# Side-chain swaps in a nanobody against a Desulfovibrio LprI family protein

The target was a lysozyme inhibitor LprI family protein from Desulfovibrio, or possibly one domain of it: MNPPTGSQSTAPDADQDDFSPAQADSLFSPAYQACMDRAAGVTTDMQDCIAAELERLEKVIALKQVALAPVLGEERAKSLHEAVVAWESLRKNGSSAMYDPDGGTLSPLIASMWYLEQTARMAQWLNNLGENAE

The starting nanobody, numbered sequentially rather than by an antibody scheme, was: QVQLVESGGGLVQAGASLRLSCAASGSISDNFMSVMGWYRQAPGKQRELVAAIFIGFGMKNYADSVKGRFTISRDRAKNMVYLQMNSLKPEDTAVYYCNFKDNDVGPPEESWGQGTQVTVSS

Folding the sequences together gives this model.
Amino acid sequence: MNPPTGSQSTAPDADQDDFSPAQADSLFSPAYQACMDRAAGVTTDMQDCIAAELERLEKVIALKQVALAPVLGEERAKSLHEAVVAWESLRKNGSSAMYDPDGGTLSPLIASMWYLEQTARMAQWLNNLGENAE
Amino acid sequence: QVQLVESGGGLVQAGASLRLSCAASGSISDNFMSVMGWYRQAPGKQRELVAAIFIGFGMKNYADSVKGRFTISRDRAKNMVYLQMNSLKPEDTAVYYCNFKDNDVGPPEESWGQGTQVTVSS
């Protein structure tokens, strides 16, 4: 099956991106990636994808906290709790700092994607901490 | 300091296609919050976003007025960003600017090209 040949322009018709973001793939679920593909760059649909992935990740974080507390013991569980509290403040305030009120329609999306990234990294850290707590 | 140079503009008829190119010189970070994009400004109007690509994520975002007609893409090896513009309309007439935003840490860094004119005749 050949790509459509109707284009006489300098750009191909197909998904011909030179894109190498392996980090992004490891942070987010396949469902998120499929959602973003369907959103096709439409801001409101992209925000919906972000919201769904946030919901998934927040459940992962909550479950990992509960599971880790007895394994870590009292002192380390207290430290984890304080870290999660600080992280919650960090992602909220950092997302606000990423929002440029003069940045047009892209600015809220930038802030939302930063917020999502911090959430994914916390989930990843807790997963890794659980694997090493033994 | 990133320097951006646009090319590929011109005068075309409505319904035609054009491909804009943006050559970047200097180091572009592949962090998740770095964004390259295209903005346009018609006479008497404010500059508006046309399309953006999050360099680290590969995610693309389009203005409502161009979705389905325009496609942004990147060639990382050549340090190029492209805007394929299909089904051009007279309302697409504007100067098109390439933009780079480094949204990592500290004050935002932003670079703009000098612009390339696109004129779509009816």
């Amino acid at each position: 099956m050949n790509p459509p040949t109707g284009s006489q322009s300098t750009a191909p018709d197909a998904d011909q991106d030179d894109f190498s973001p392996a980090q992004a793939d490891s942070l987010f679920s396949p469902a998120y990636q499929a959602c973003m593909d369907r959103a096709a760059g439409v801001t409101t649909d992209m925000q919906d994808c972000i919201a769904a992935e946030l919901e998934r990740l927040e459940k992962v974080i909550a479950l990992k906290q509960v599971a880790l507390a007895p394994v870590l013991g009292e002192e380390r569980a207290k430290s984890l709790h304080e870290a999660v509290v600080a992280w919650e403040s960090l992602r909220k305030n950092g997302s606000s700092a990423m929002y440029d009120p003069d940045g047009g329609t892209l600015s809220p999306l930038i802030a939302s994607m930063w917020y999502l990234e911090q959430t994914a990294r916390m989930a990843q850290w807790l997963n890794n901490l659980g694997e090493n707590a033994e | 300091q990133v320097q951006l140079v646009e090319s590929g503009g011109g005068l075309v008829q409505a319904g035609a296609s054009l491909r804009l190119s943006c050559a970047a010189s200097g180091s572009i970070s592949d962090n998740f919050m770095s964004v390259m994009g295209w903005y346009r400004q018609a006479p008497g109007k404010q500059r508006e976003l046309v399309a953006a690509i999050f360099i680290g994520f590969g995610m693309k975002n389009y203005a409502d007025s161009v979705k389905g007609r325009f496609t942004i893409s990147r060639d990382r090896a050549k340090n190029m960003v492209y805007l394929q513009m299909n089904s051009l309309k007279p309302e697409d007439t504007a100067v098109y600017y390439c933009n780079f935003k480094d949204n990592d840490v500290g004050p935002p860094e932003e670079s703009w090209g000098q612009g390339t004119q696109v004129t779509v005749s009816s």

Every structure and every change in binding described here came from computation, not experiment.

## G to D at position 56, K to H at position 60

The first candidate altered two residues in the binder's CDR2. G56 had only grazed target F19, while K60 formed a salt bridge with target D17. The predicted interaction suffered badly, and the starting design remained the baseline. No reliable bound structure emerged. Losing the lysine's charge or the glycine's flexibility could have been responsible.

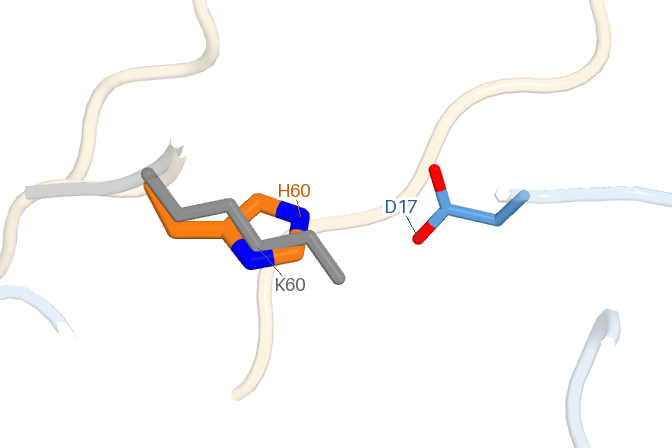
K to H at position 60 beside target D17, with the old side chain gray, the new one orange and the target blue. Here and below, any dashes link polar atoms that lie close in one sampled model; the description keeps to bonds found in a majority of the models.

## A to Y at position 52, F to I at position 57

Binder A52 had rested against target L106, and binder F57 against target F28 and M113. This candidate showed greatly reduced predicted binding and was dropped. Its placement on the target was uncertain. Tyrosine may have been too large for the alanine's space, although that swap was never tested alone.

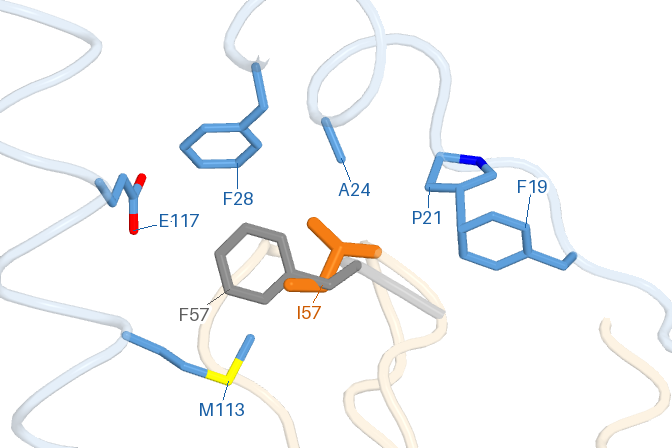
F to I at position 57, laid onto the earlier design's pose, near target F19, F28 and M113.

## F to Q at position 57

Here a polar amide replaced the binder ring that lay against target F28 and M113. Modelled recognition of the target was better, and the candidate became the baseline. Q57 only brushed target F19 and M113, so contacts did not explain the gain. The ring was apparently dispensable.

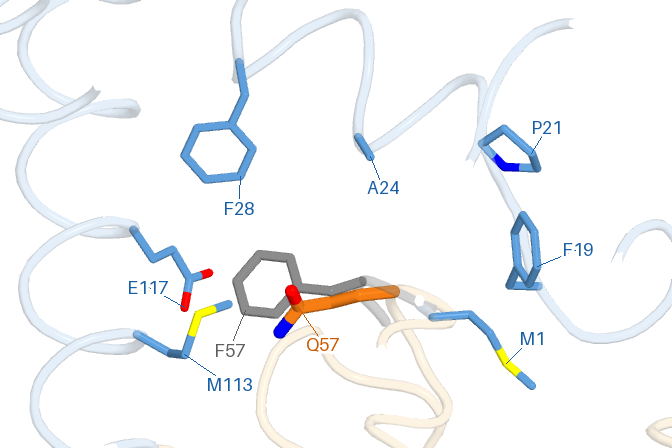
F to Q at position 57, with target residues including F19, F28 and M113.

## M to L at position 59

M59, in the binder's CDR2, had nestled against target M36 and M113. With leucine in place, predicted binding was stronger than for the baseline, and the swap was kept. L59 touched the same two methionines. Leucine is similarly hydrophobic but has fewer rotatable bonds, so it may have sacrificed less freedom on binding.

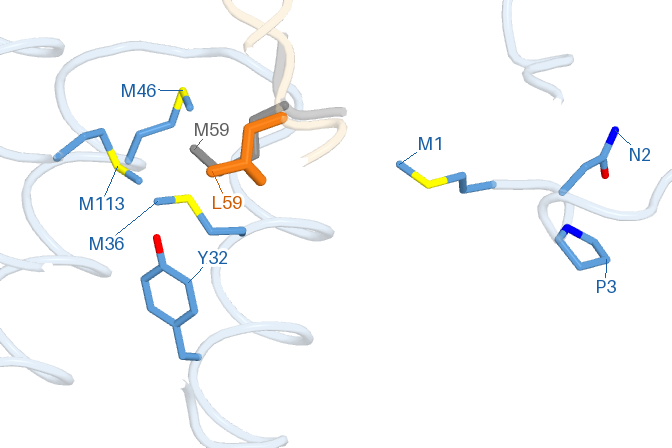
M to L at position 59 among target Y32, M36, M46 and M113.

## K to Y at position 101

K101, in the binder's CDR3, had made only glancing contact with target I110. The prediction for tyrosine was a probable impairment, so lysine stayed. Y101 did settle against I110, which left the loss unexplained: added contact need not mean a better design.

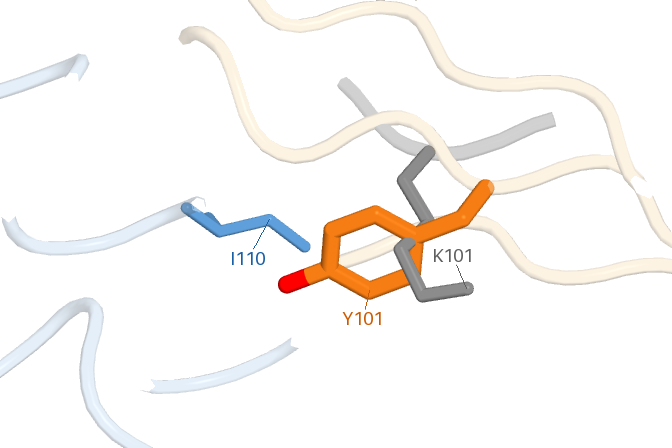
K to Y at position 101 beside target I110.

## F to A at position 32, N to W at position 61

In the binder's CDR1, F32 had touched target F28, M113 and E117. In CDR2, N61 hydrogen-bonded to target T43 and the G41 backbone while lying against M46, L106 and L109. The computed interaction suffered severely, and both swaps were discarded.

A32 reached only E117. W61 kept the T43 bond and touched target T105 and L106, but lost the G41 bond. The binder shifted, breaking the backbone bond between its Y62 and target G41 and separating its A52 from L106. Tryptophan's bulk plausibly forced that movement, though the alanine could have contributed.

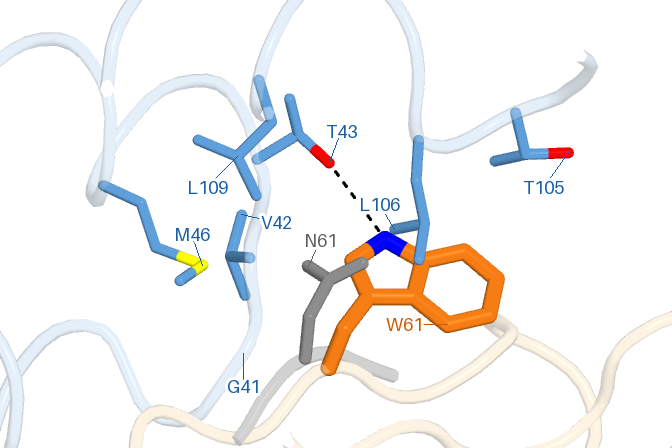
N to W at position 61 among target G41, T43, T105 and L106.

## I to G at position 55, N to I at position 61

Binder I55 had skimmed target F19, while binder N61 supplied the hydrogen bonds to target G41 and T43. The candidate showed sharply reduced binding in the prediction and was set aside. No trustworthy complex was obtained. Isoleucine's side chain cannot form hydrogen bonds, and glycine may also have loosened CDR2.

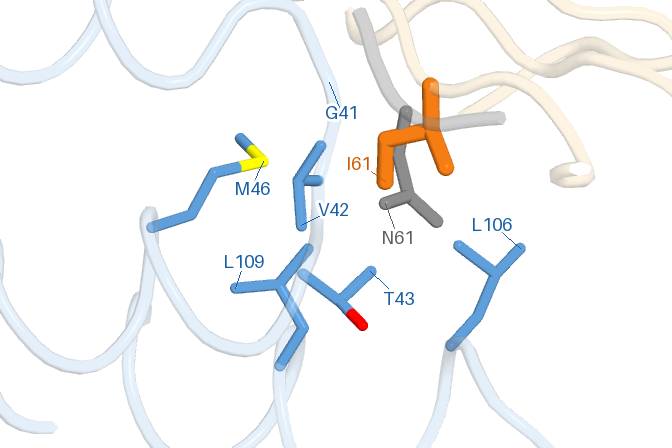
N to I at position 61 near target G41, T43 and M46.

## N to L at position 61, N to F at position 103

Two binder asparagines changed: N61, the partner of target G41 and T43, and N103 in CDR3, which leaned on target M98. Predicted recognition was far poorer, and the baseline stood. The binder could not be placed with confidence. Leucine is close to asparagine in size, hinting that polarity mattered at position 61, although the second swap clouded that reading.

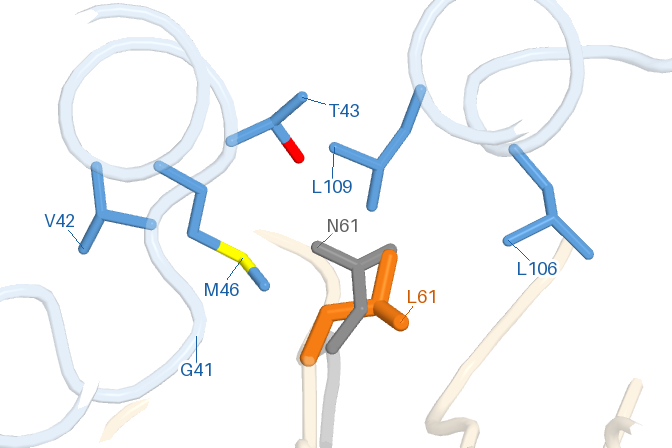
N to L at position 61 near target G41, T43 and L109.

## F to E at position 54, L to I at position 59

Binder F54 had covered target L106, L109, I110 and M113, and binder L59 met target M36 and M113. With both swaps in place, computed binding was much weaker than for the baseline, so neither was kept. There was no dependable structure to inspect. Burying a carboxylate among hydrophobic residues is costly and seemed the likelier cause, but isoleucine's different branching could also have hurt.

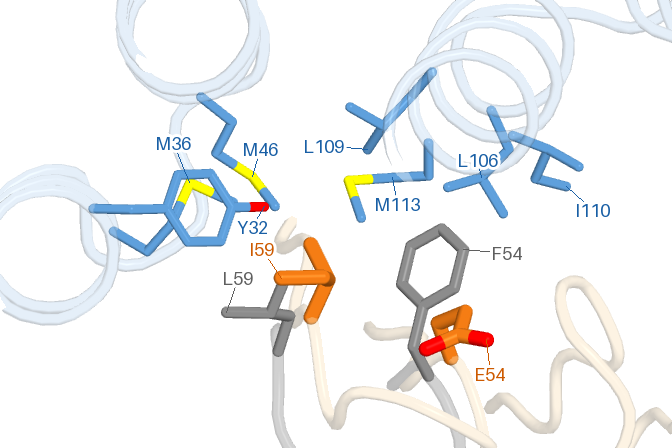
F to E at position 54 and L to I at position 59, with target M36, L106, L109, I110 and M113.

## N to H at position 61, N to F at position 103

This candidate again replaced the binder asparagines facing target G41 and T43 at one site and M98 at the other. A large impairment was predicted, and the baseline held.

H61 retained the G41 bond and contact with target L106 and L109, but lost T43 and M46. F103 touched target M98 and I110, while binder L49 parted from L106. Histidine seemingly reproduced only part of the asparagine's role.

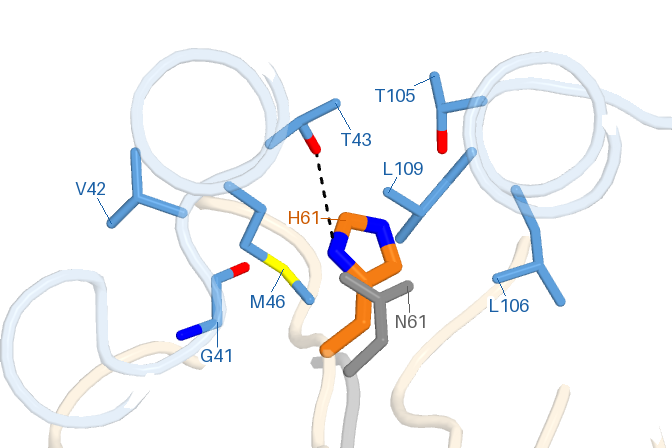
N to H at position 61 among target G41, T43, M46 and L106.

## N to F at position 103, G to Q at position 106

Both swaps fell in the binder's CDR3, where N103 had touched target M98 and G106 had no consistent partner. The predicted interaction benefited, and both entered the baseline.

F103 spanned target M98 and I110, Q106 found no lasting contact, and binder A77 gained a backbone hydrogen bond to target D18. Broader hydrophobic coverage by the ring was a plausible reason, though the swaps were not separated. The result also pointed to position 61 as the liability in the earlier candidates carrying F103.

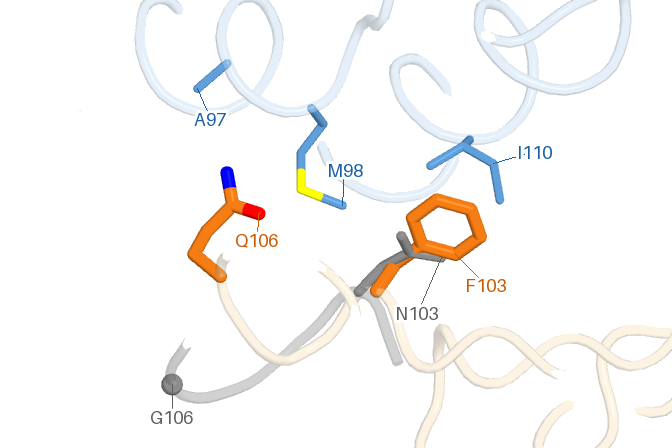
N to F at position 103 and G to Q at position 106, with target A97, M98 and I110.

## D to L at position 30

D30, in the binder's CDR1, had scarcely reached target Q23. The leucine candidate showed essentially unchanged predicted binding and was not adopted. L30 grazed target F19. Binder R76 and A77 lost backbone bonds to target D18, but binder D75 also escaped that residue's like charge, so the effects may have cancelled.

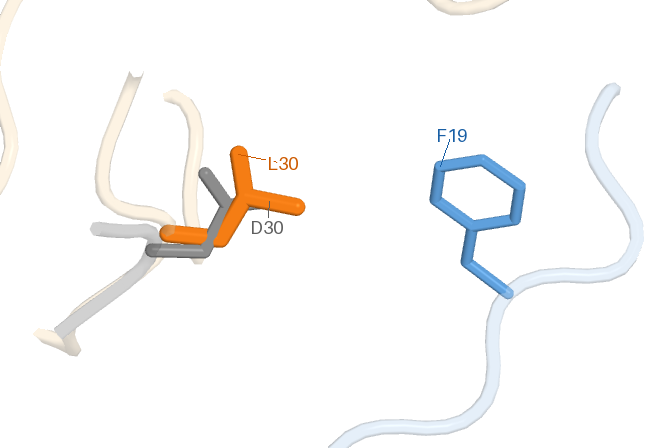
D to L at position 30 beside target F19.

## F to S at position 32

In this baseline, binder F32 lay against target F28 and E117. With serine there, modelled recognition was intact but no better, so phenylalanine stayed. S32 hydrogen-bonded to E117. Binder Q57 gained contact with F28 and a hydrogen bond to target Y32, and binder V35 met target I110. These additions may have compensated for the missing ring.

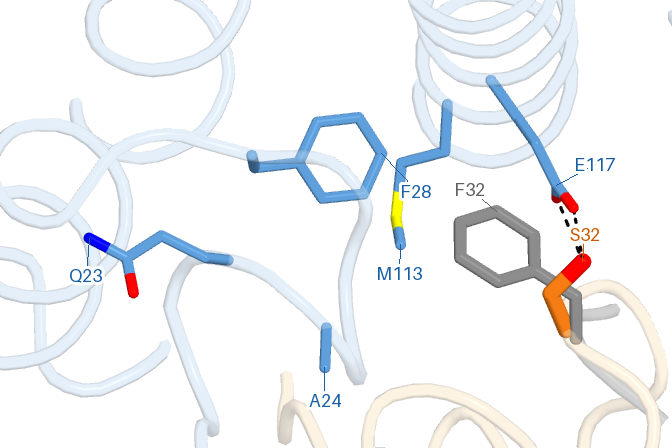
F to S at position 32 near target F28, M113 and E117.

## I to V at position 53, F to V at position 54

Binder I53 had lightly touched target D17, whereas F54 covered the target's helical patch of L106, L109, I110 and M113. With two valines in place, predicted binding was far weaker than for the baseline, which was retained. V53 had no stable contact, and V54 reached only M113. Valine was probably too small to cover the patch, although the neighbouring swap may have shared the blame.

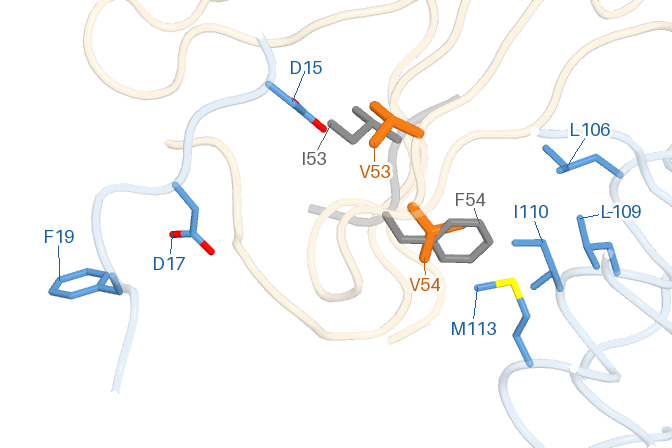
I to V at position 53 and F to V at position 54, with target D17, L106, L109, I110 and M113.

## M to V at position 33, G to W at position 56

M33, in the binder's CDR1, had fitted against target I110, M113 and W114, while binder G56 brushed target S20. The computed verdict was a probable impairment, and neither swap was kept.

V33 touched target M98 and W114 but missed I110 and M113. W56 lay against target Q23 and L27, and binder R76 gained a salt bridge with target D18. Valine's shorter reach may have outweighed these gains, or tryptophan may have strained the loop.

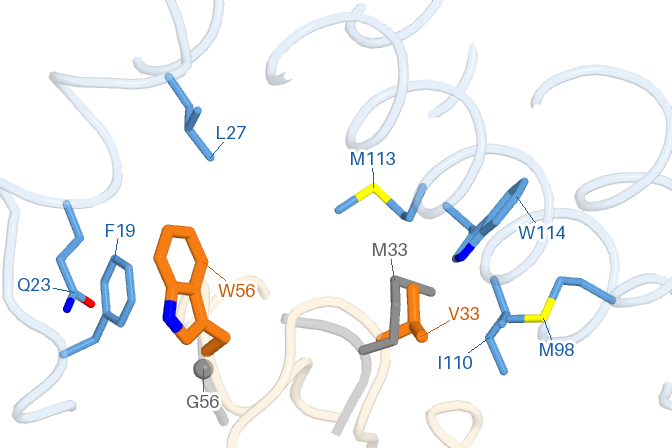
M to V at position 33 and G to W at position 56, with target Q23, L27, M98 and W114.

## M to K at position 33

This time binder M33, the partner of target I110, M113 and W114, changed alone. The predicted interaction suffered, and methionine stayed. K33 made only faint contact with W114. Lysine has the length that valine lacks, but its charge probably suited this hydrophobic surface poorly.

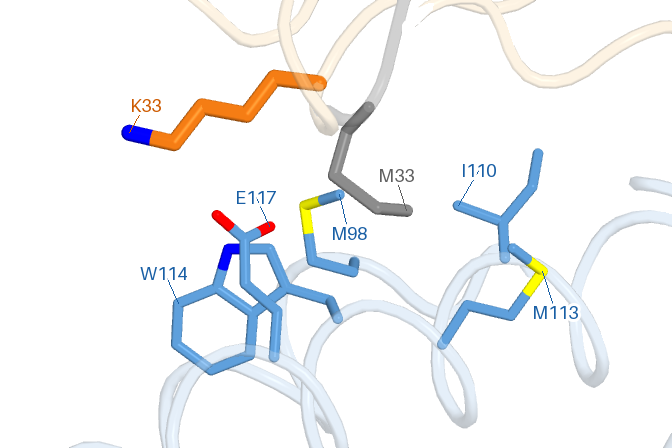
M to K at position 33 near target I110, M113 and W114.

## G to Q at position 56, P to S at position 107

Binder G56 had just reached target S20, and P107 in CDR3 had no persistent target contact. The candidate showed improved predicted binding and became the baseline.

Q56 merely skimmed target F19, and S107 found no regular partner. Binder L59 gained contact with target M46. The salt bridge from binder K60 to target D17 disappeared, as did the binder's R76 backbone bond and D75 charge repulsion with target D18. The benefit may have come indirectly through loop shape, but the contacts did not establish a cause.

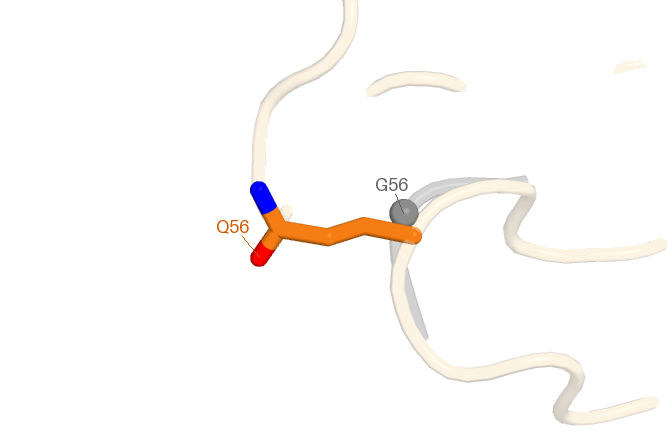
G to Q at position 56, with no target residue close enough to be drawn.

## F to I at position 103

In this baseline, the binder's F103 rested on target I110. With isoleucine there, predicted recognition was far poorer, and phenylalanine was retained. I103 touched both target M98 and I110, while binder L59 lost target M46. These modest changes did not explain so large a loss, though a flat ring may have fitted better than a branched chain.

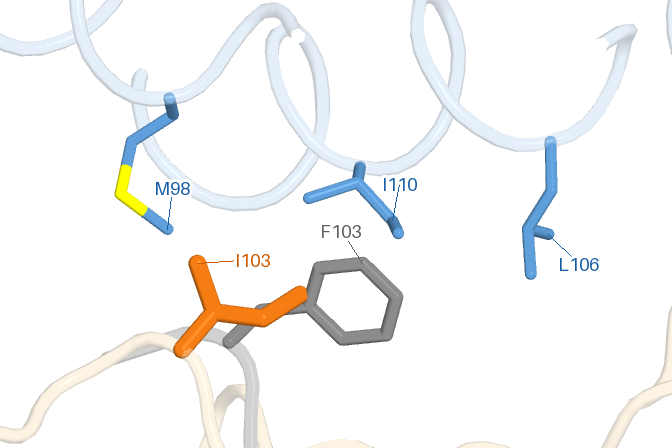
F to I at position 103 near target M98, L106 and I110.

## The resulting design and what the target wants

The best design carried F to Q at position 57, M to L at position 59, N to F at position 103, G to Q at positions 56 and 106, and P to S at position 107. It was predicted to bind far better than the start, with a confidently modelled interface.

Its sequence was: QVQLVESGGGLVQAGASLRLSCAASGSISDNFMSVMGWYRQAPGKQRELVAAIFIQQGLKNYADSVKGRFTISRDRAKNMVYLQMNSLKPEDTAVYYCNFKDFDVQSPEESWGQGTQVTVSS

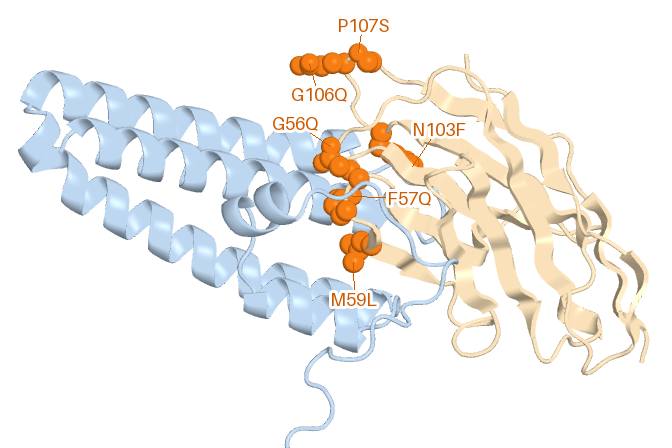
The whole final complex, with the target pale blue, the binder pale orange and side chains that differ from the start as orange spheres.

The predictions favored hydrophobic coverage of the target's helices. On the binder, that meant an aromatic F54 against target L109, I110 and M113, a long, uncharged M33 reaching target W114, L59 among the target's methionines, and F103 on target I110. Binder L49 and the small A52 covered target L106. Beside this surface, the predictions favored a precise polar anchor, with binder N61 hydrogen-bonded to target G41 and T43, supported by the backbone of binder Y62.

Binder positions 30 and 32 tolerated the single swaps tried, and glutamine suited position 57. The predictions argued against charged or shorter side chains at positions 33 and 54, tyrosine at 101, isoleucine at 103, and every tested replacement of N61, although the evidence at 54 and 61 came entirely from paired swaps.